# Minibinder design review: bacterial 2-dehydro-3-deoxy-phosphogluconate aldolase

The target is bacterial 2-dehydro-3-deoxy-phosphogluconate aldolase.

Target sequence: MFPTELQTKLKETAIIAVLVIDDAKRAVPLAKCLLRGGVDAIELTLRTDAALDALRAIRQEVPEMLAGIGTILTTQQIDEVVAAEAAFGVAPGLNRRIVEYAQDKGLPFGPGIATPSDIEQGLELGCQTLKFFPAETSGGLSHLKSMAGPYPHLGIDFIPLGGLNAQNMESYVASPLISAIGGSWIAKRDLIAASNWDQIEANAREARQIVTATRG

Starting binder sequence: GLSEEERDEIIALRRAQQAYRNFVANLRQVTENFVARQEGLIATGEGGSPDLIRSIEQLQQLQLRNLDERYPRRQREIREESRERERERRRRQ

This is the structural model for those sequences.
């Protein structure tokens, strides 16, 4: 469950840059260029060994960045993420044991959903911020609206991820169902590896401009 | 004096209690915020529904009941893990 303060911050920022970092030395320059472009929330994926070191560096050097961890699959990873002081955690799916363990450890946690059954299980567990993943290949915003139709009275916030980009993000951002969008296109892995901060900053600025034009 | 296992158990139980209290507080805050928004909409005629207020309050009760059942189980797990570690340490001595 995300506390109200975190939910408010995610709605205000509206954009989470999803990052695969191979070398933790790039973490601080990356966070700074994202901030310059107007993106102040990130999800560092646990797909590389550098993710936790990157998180620690960002927490220490760029505390204004809202830094969460993605691809959490095990209770051991939750322990490591909590020790590294991640602001939140997410997973691609919903595993009841992982959600409960994160809650018992006090980690704000958003499970991934793609079906009405996933939403019902998440709500029963006390999760009201849910990651819609993979968004575009599951049917996109249209599928999400159909799924959420039985539940608008429950105050659910969704974070779509998977297949989002500058061309399709506007409709998600415009929907009252969406807290924030997630996207890797803002800072693709190869741009990070090449230290192409100018392109990453430009991508972040474009995404921010779309949000500002859409949400006012 | 407390053994290492006994001290670790006390710390783990305190952490579990803090997480439980925080989670309960967060559940209640989310419901209170939703109810307040619905009451505001009803008062201004801009929508809102007493049925929606009832639905979210029923969901909160389910969530609290599930949590109240899970928390004692978590406490028992912590105590059992501590006893097993103590038994293993004694076997190795």
């Amino acid at each position: 469950m995300f506390p109200t303060e975190l939910q408010t911050k995610l709605k205000e920022t509206a954009i989470i840059a999803v990052l695969v970092i191979d070398d933790a030395k790039r973490a601080v320059p990356l966070a700074k260029c994202l901030l310059r472009g107007g993106v102040d929330a990130i999800e560092l994926t646990l797909r590389t060994d550098a993710a936790l070191d990157a998180l620690r560096a960002i927490r220490q050097e760029v505390p204004e960045m809202l830094a969460g961890i993605g691809t959490i699959l095990t209770t051991q990873q939750i322990d490591e993420v909590v020790a590294a002081e991640a602001a939140f955690g997410v997973a691609p799916g919903l595993n009841r044991r992982i959600v409960e363990y994160a809650q018992d450890k006090g980690l704000p946690f958003g499970p991934g959903i793609a079906t009405p059954s996933d939403i019902e299980q998440g709500l029963e567990l006390g999760c009201q911020t849910l990651k819609f993943f993979p968004a575009e290949t599951s049917g996109g915003l249209s599928h999400l609206k159909s799924m959420a139709g039985p539940y608008p009275h429950l105050g659910i916030d969704f974070i779509p991820l998977g297949g989002l980009n500058a061309q399709n993000m506007e409709s998600y951002v415009a929907s009252p169902l969406i807290s924030a969008i997630g996207g890797s296109w803002i800072a693709k892995r190869d741009l990070i590896a090449a230290s192409n901060w100018d392109q990453i900053e430009a991508n972040a600025r474009e995404a921010r401009q779309i949000v500002t034009a859409t949400r006012g | 004096g407390l053994s290492e296992e006994e001290r670790d158990e006390i710390i783990a139980l305190r952490r579990a209690q803090q997480a439980y209290r925080n989670f309960v507080a967060n559940l209640r805050q989310v419901t209170e915020n939703f109810v307040a928004r619905q009451e505001g909409l009803i008062a201004t005629g801009e929508g809102g529904s007493p049925d929606l207020i009832r639905s979210i309050e029923q969901l909160q009760q389910l969530q609290l009941r599930n949590l109240d059942e899970r928390y004692p189980r978590r406490q028992r797990e912590i105590r059992e893990e501590s006893r097993e570690r103590e038994r293993e340490r004694r076997r190795r001595q």

All structures and binding changes here come from a computational model that evaluates predicted interfaces, and none is measured.

## The two binder helices

The first design swaps F to A at position 23 of the binder, and the predicted interaction with the target is weaker than for the start. Helix 1 loses an aromatic ring, but neither binder can be placed reliably on the target, so no contact explains the drop. The start remains the best design so far.

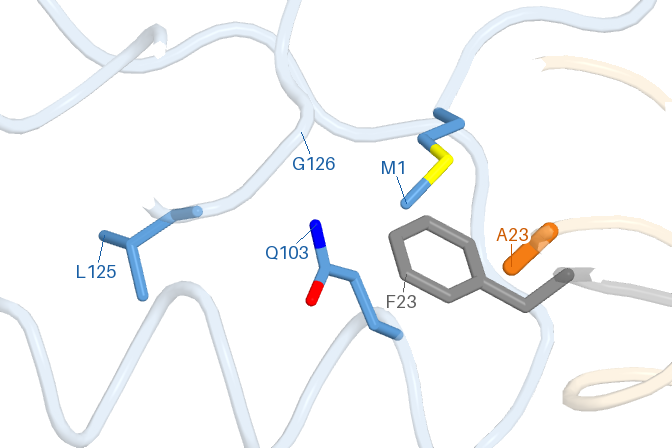
F to A at binder position 23, with the old side chain in gray, the new one in orange and target M1, Q103, L125 and G126 in blue. Throughout, dashed lines are the polar contacts of just the one model drawn; the text goes by what most predictions agree on, which may be fewer bonds.

With R to A at position 74, predicted binding weakens. The swap removes a long, positively charged side chain from helix 2. The binder's placement is still uncertain, leaving the cause open, and R74 stays.

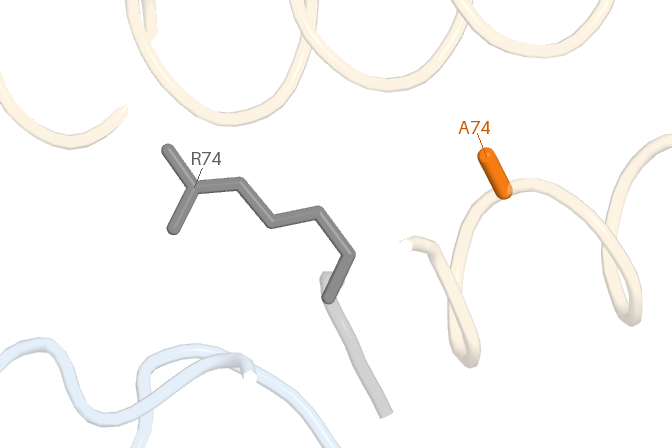
R to A at position 74, with the old binder laid onto the new pose and no target residue close enough to draw.

For the binder carrying V to Y at position 30, L to T at position 52 and L to V at position 59, modelled association is disfavored relative to the start. Helix 1 gains a ring and helix 2 gains two β-branched residues, which generally suit helices less well than leucine. Without a dependable pose or separate swaps, none can be blamed, and all three are dropped.

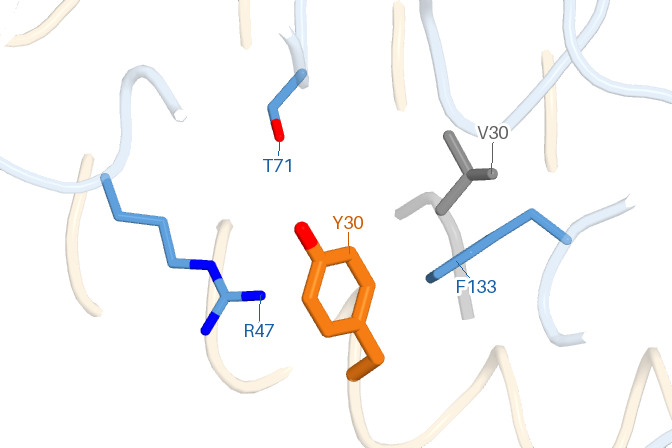
V to Y at position 30, with the old binder laid onto the new pose and target R47, T71 and F133 drawn.

Swapping I to L at position 56 makes the binder engage the target about as well as before in the prediction. These helix 2 side chains match in size and are both hydrophobic, and neither yields a well-defined complex. I56 stays.

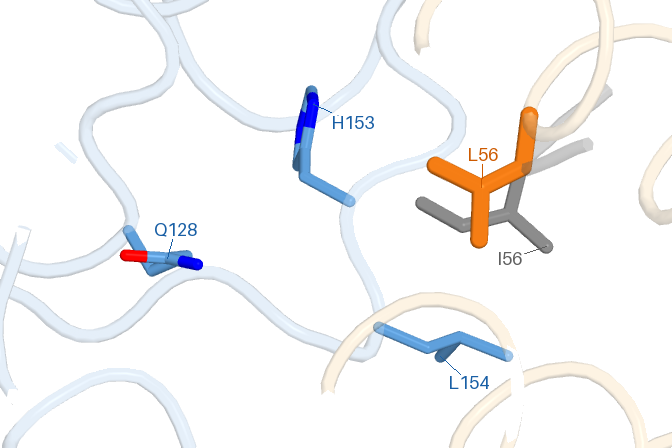
I to L at position 56, with target Q128, H153 and L154.

## Helix 1, the target's L154 region and its N terminus

The predicted verdict on F to N at position 34 is greatly improved binding. The binder now takes a clear position on the target, with its N34 resting against target L154 and hydrogen bonding to that residue's backbone. A small amide can satisfy an exposed backbone group as a phenyl ring cannot, which probably helps locate the helix. This becomes the best design so far.

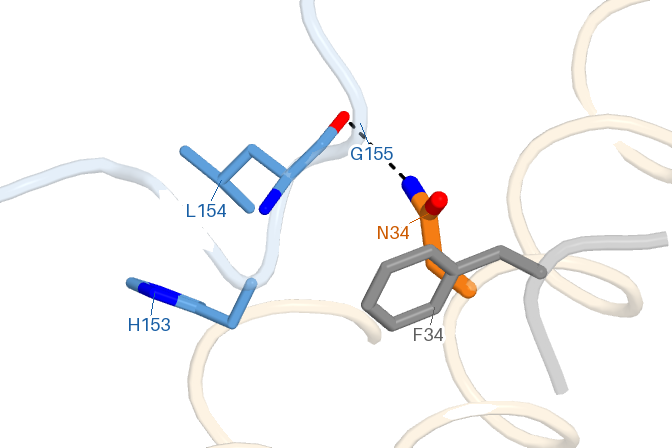
F to N at position 34, with target H153, L154 and G155.

In the variant with N to R at position 33, the predicted interaction is greatly weakened. Binder N33 has no consistent partner on the target, yet with arginine the complex is no longer reliably modelled. No lost contact of N33 accounts for this, and the swap is set aside.

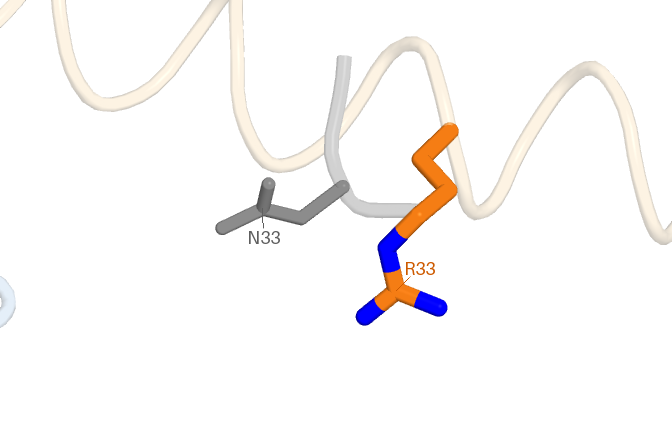
N to R at position 33, with the variant laid onto the earlier design's pose and no target residue close enough to draw.

With F to N at position 23, predicted binding improves. The phenylalanine lies against target M1 and Q103, while the asparagine keeps the M1 contact and hydrogen bonds to the Q103 backbone. Elsewhere, binder N26 and N66 gain hydrogen bonds to the backbones of target F2 and E124, respectively, and binder L67 meets target M1. The smaller, polar residue may let both helices settle more snugly. The best design so far now carries N23 and N34.

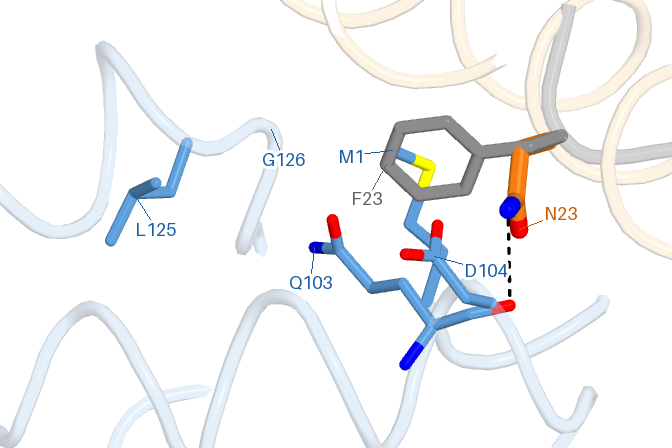
F to N at position 23, with target M1, Q103, D104, L125 and G126.

For the binder carrying V to H at position 30, R to F at position 37 and I to H at position 56, computed association is disfavored relative to the best design so far. Binder H30 keeps valine's contact with target Q128, F37 gives up arginine's light touch on target H153 and G155, and position 56 shifts from target H153 to L154.

The effects spread along helix 1. Binder N26 trades its contacts with target M1 and F2 for one with P3, and binder N34 stops packing against target L154. A new hydrogen bond from binder N33 to target T4 apparently does not compensate. No single swap can be held responsible, and none is kept.

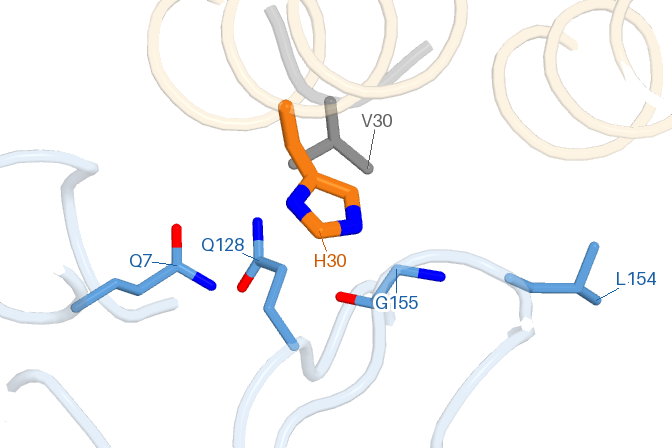
V to H at position 30, with target Q7, Q128, L154 and G155.

Swapping N to E at position 34 is predicted to make the design bind worse. Glutamate lies against target L154 and G155 but lacks asparagine's backbone hydrogen bond, plausibly because a carboxylate cannot donate one. Binder N26 also loses its bond to target F2, and binder Q63 its packing against target E124. N34 stays.

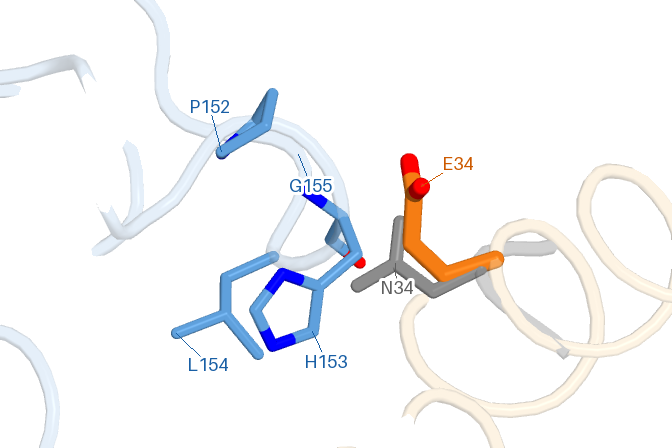
N to E at position 34, with target P152, H153, L154 and G155.

The computed verdict on A to G at position 19, N to S at position 26 and L to Y at position 27 is sharply reduced binding. Binder A19 grazes target Q103 through G106, whereas G19 grazes only D104. Binder S26 hardly reaches target M1 and lacks the bond to F2. Binder Y27 stays against target G126 and bonds to the L125 backbone, but leaves M1.

The backbone bonds made by binder N23 and N66 also vanish, as does the contact of binder L67 with target M1. A looser fit around M1 is a likely cause, and glycine may destabilize the helix, but the swaps are not separated. All are dropped.

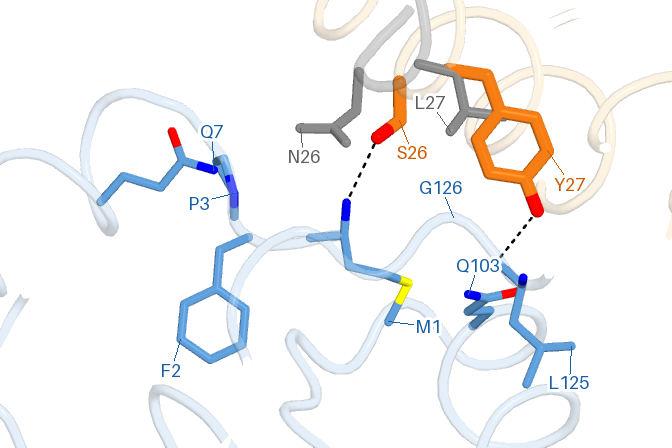
L to Y at position 27 and N to S at position 26, with target M1, F2, P3, Q7, Q103, L125 and G126.

## Around target D104, Q7 and E124

In the variant with A to L at position 16, N to R at position 33 and N to I at position 66, the predicted interaction is strengthened. Binder L16 packs against target D104, which alanine only brushes. R33 hydrogen bonds to target Q7, where N33 has no regular partner, and I66 replaces a backbone bond to target E124 with packing against that residue. Binder A19 also closes on target D104, and binder Q29 bonds to target T4.

Broader contact may explain the gain, though no one swap can take the credit. R33 alone fares much worse in the earlier binder with F23, so its effect seems to depend on the surrounding sequence. All three swaps enter the best design so far.

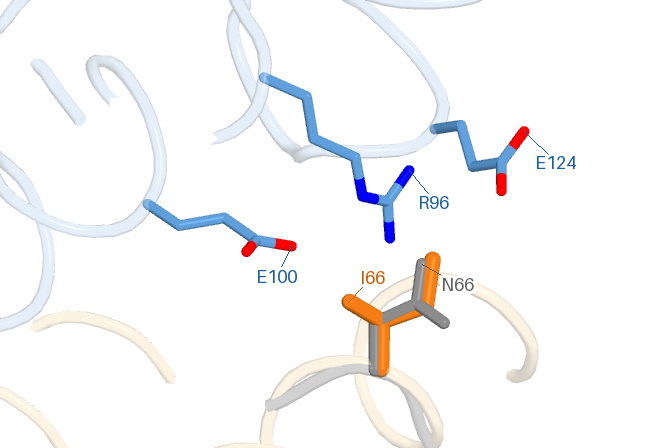
N to I at position 66, with target R96, E100 and E124.

With I to Q at position 66, predicted binding holds about steady. Packing against target E124 gives way to a hydrogen bond with target R96. This charged patch appears to accept either kind of contact, and I66 is retained.

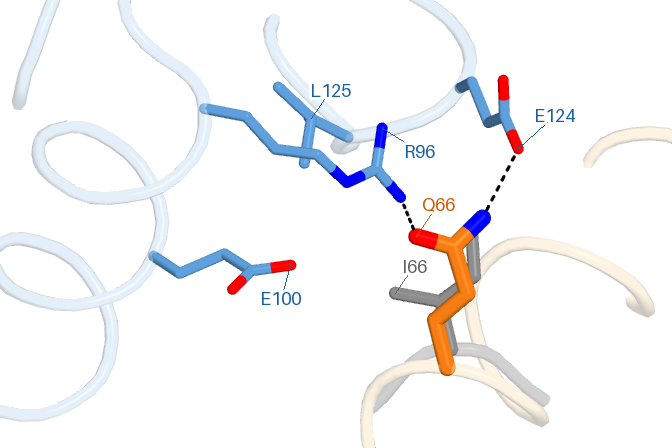
I to Q at position 66, with target R96, E100, E124 and L125.

## Both helices around target H153 and L154

For the binder carrying S to Q at position 55, modelled association is on par with the best design so far. Serine only skims target H153, while the longer glutamine hydrogen bonds to it, and binder Q38 also comes against it. The new bond may do little more than replace one with water. S55 stays.

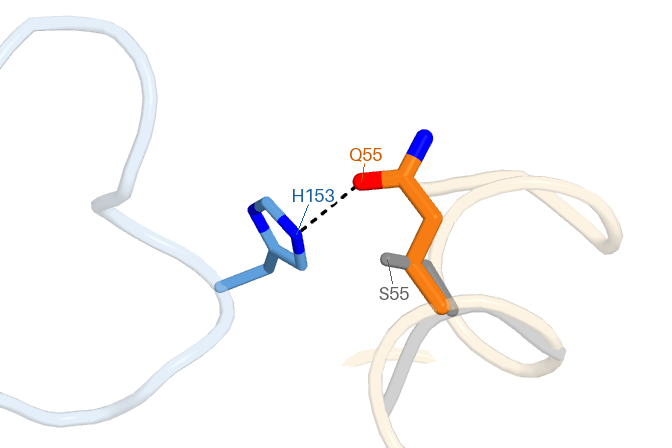
S to Q at position 55, with target H153.

Swapping L to I at position 27, L to H at position 52 and I to A at position 56 makes little difference to expected binding. Positions 27 and 52 keep their respective contacts with target M1 and H153. Binder A56 only brushes target H153 and L154, where isoleucine packs against H153. New contacts from binder Q38 and S55 to that histidine may offset the loss. The swaps are not carried forward.

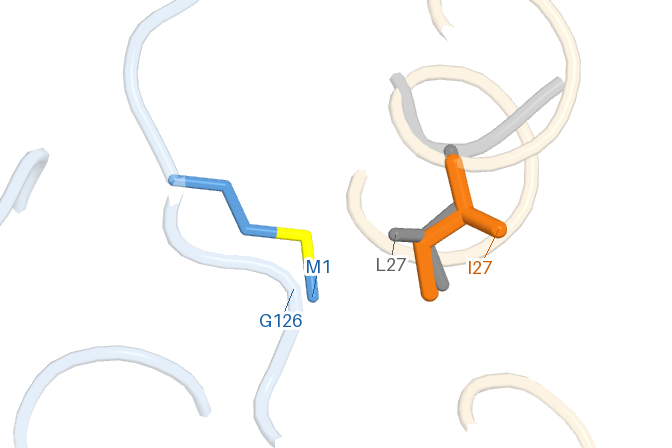
L to I at position 27, with target M1 and G126.

The predicted verdict on N to L at position 34 is greatly reduced binding. Leucine is close to asparagine in size, but its side chain cannot hydrogen bond to the backbone of target L154, and the binder no longer has a reliable placement. Together with the phenylalanine and glutamate results, this suggests that the amide matters more than filling the space. N34 stays.

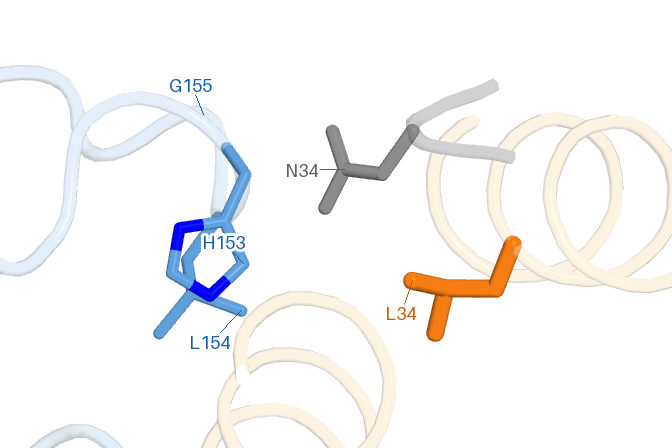
N to L at position 34, with the variant laid onto the earlier design's pose and target H153, L154 and G155 drawn.

In the variant with R to E at position 15, N to F at position 23 and N to Y at position 34, the predicted interaction is greatly weakened. Binder R15 lightly touches target D104, so glutamate could bring like charges together, and the two rings replace the amides that bond to target Q103 and L154. The new pose is too uncertain to read contacts from. Losing the amides fits the single swaps at those positions, but each swap's share is unknown, and none is kept.

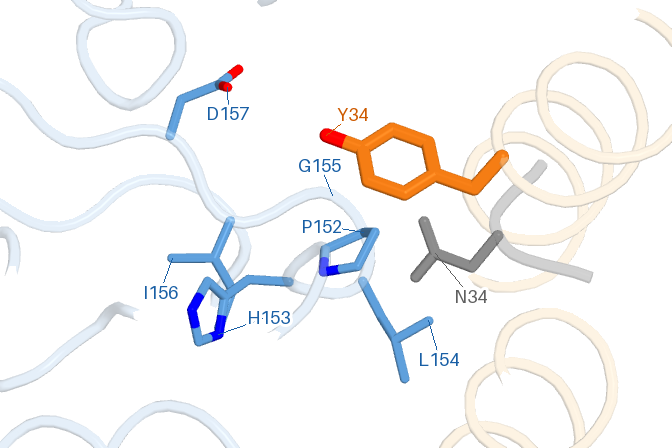
N to Y at position 34, with target P152, H153, L154, G155, I156 and D157.

With S to Y at position 55, computed binding holds roughly steady. The ring lies against target H153 and L154, where serine scarcely reaches H153. As with glutamine, extra contact brings no clear advantage, suggesting a tolerant position. S55 is retained.

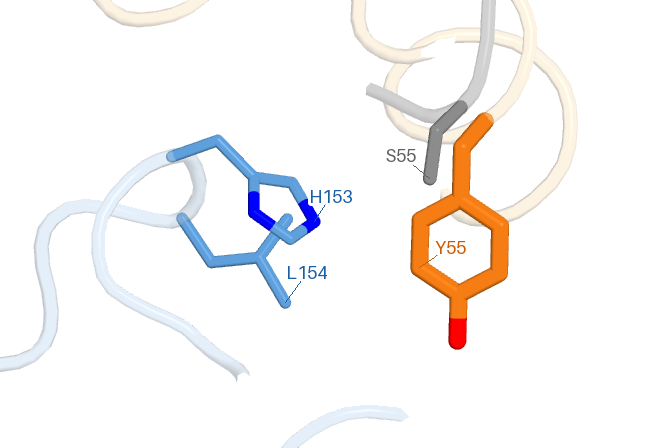
S to Y at position 55, with target H153 and L154.

For the binder carrying L to M at position 59, predicted association is on par with the best design so far. Both side chains sit against target L123 and L154, and binder S55 gains a hydrogen bond to target H153. The two target leucines seem to accept either hydrophobic partner, and L59 stays.

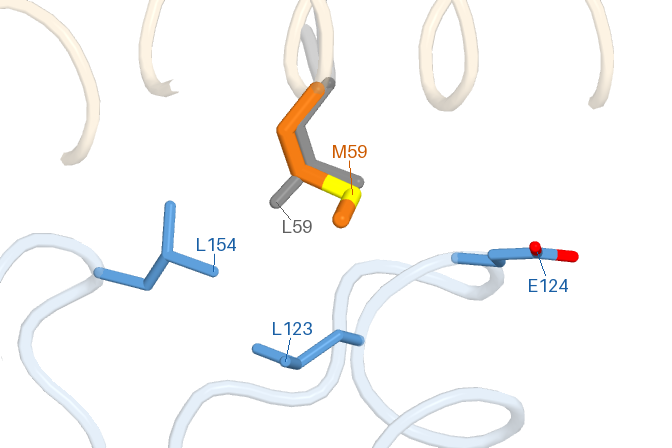
L to M at position 59, with target L123, E124 and L154.

## The whole interface

The best design overall combines A to L at position 16, F to N at position 23, N to R at position 33, F to N at position 34 and N to I at position 66. It is predicted to bind far better than the start, and its interface is modelled with confidence.

Final binder sequence: GLSEEERDEIIALRRLQQAYRNNVANLRQVTERNVARQEGLIATGEGGSPDLIRSIEQLQQLQLRILDERYPRRQREIREESRERERERRRRQ

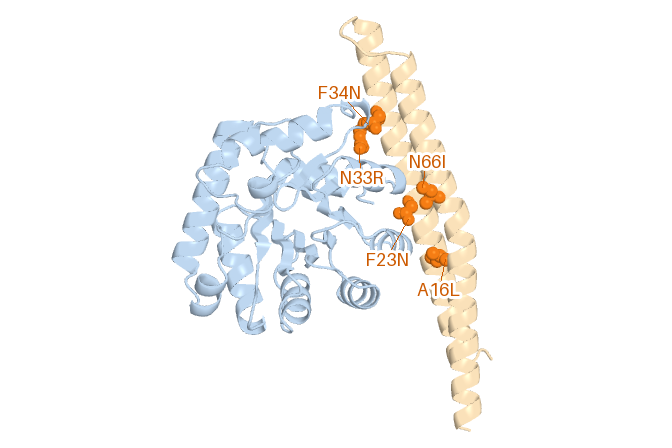
The whole final complex, with the target in pale blue, the binder in pale orange and the side chains that differ from the start as orange spheres.

The predictions chiefly favor small amides that reach the target's backbone. Binder N34 at target L154 has the strongest support, followed by binder N23 at target Q103. They also appear to favor keeping binder N26 and L27 around target M1, though that evidence comes from combined swaps. The same caution applies to binder L16, R33 and I66, which are favored as a group.

On helix 2, the modelled interface uses a hydrophobic residue at position 59, either leucine or methionine, against target L123 and L154. Binder L62 and Q63 meet target E124, Q63 also bonds to the backbone of target L123, and binder R70 forms salt bridges with target E100 and D104, although these three binder positions are untested. Positions 55 and 66 accept varied side chains, and added contact with target H153 brings no clear predicted gain.

The predictions argue against hydrophobic or acidic residues at position 34, phenylalanine at position 23, and sets of swaps that loosen the fit around target M1 and F2. They also caution against moving R33 into another design without the residues that accompany it here.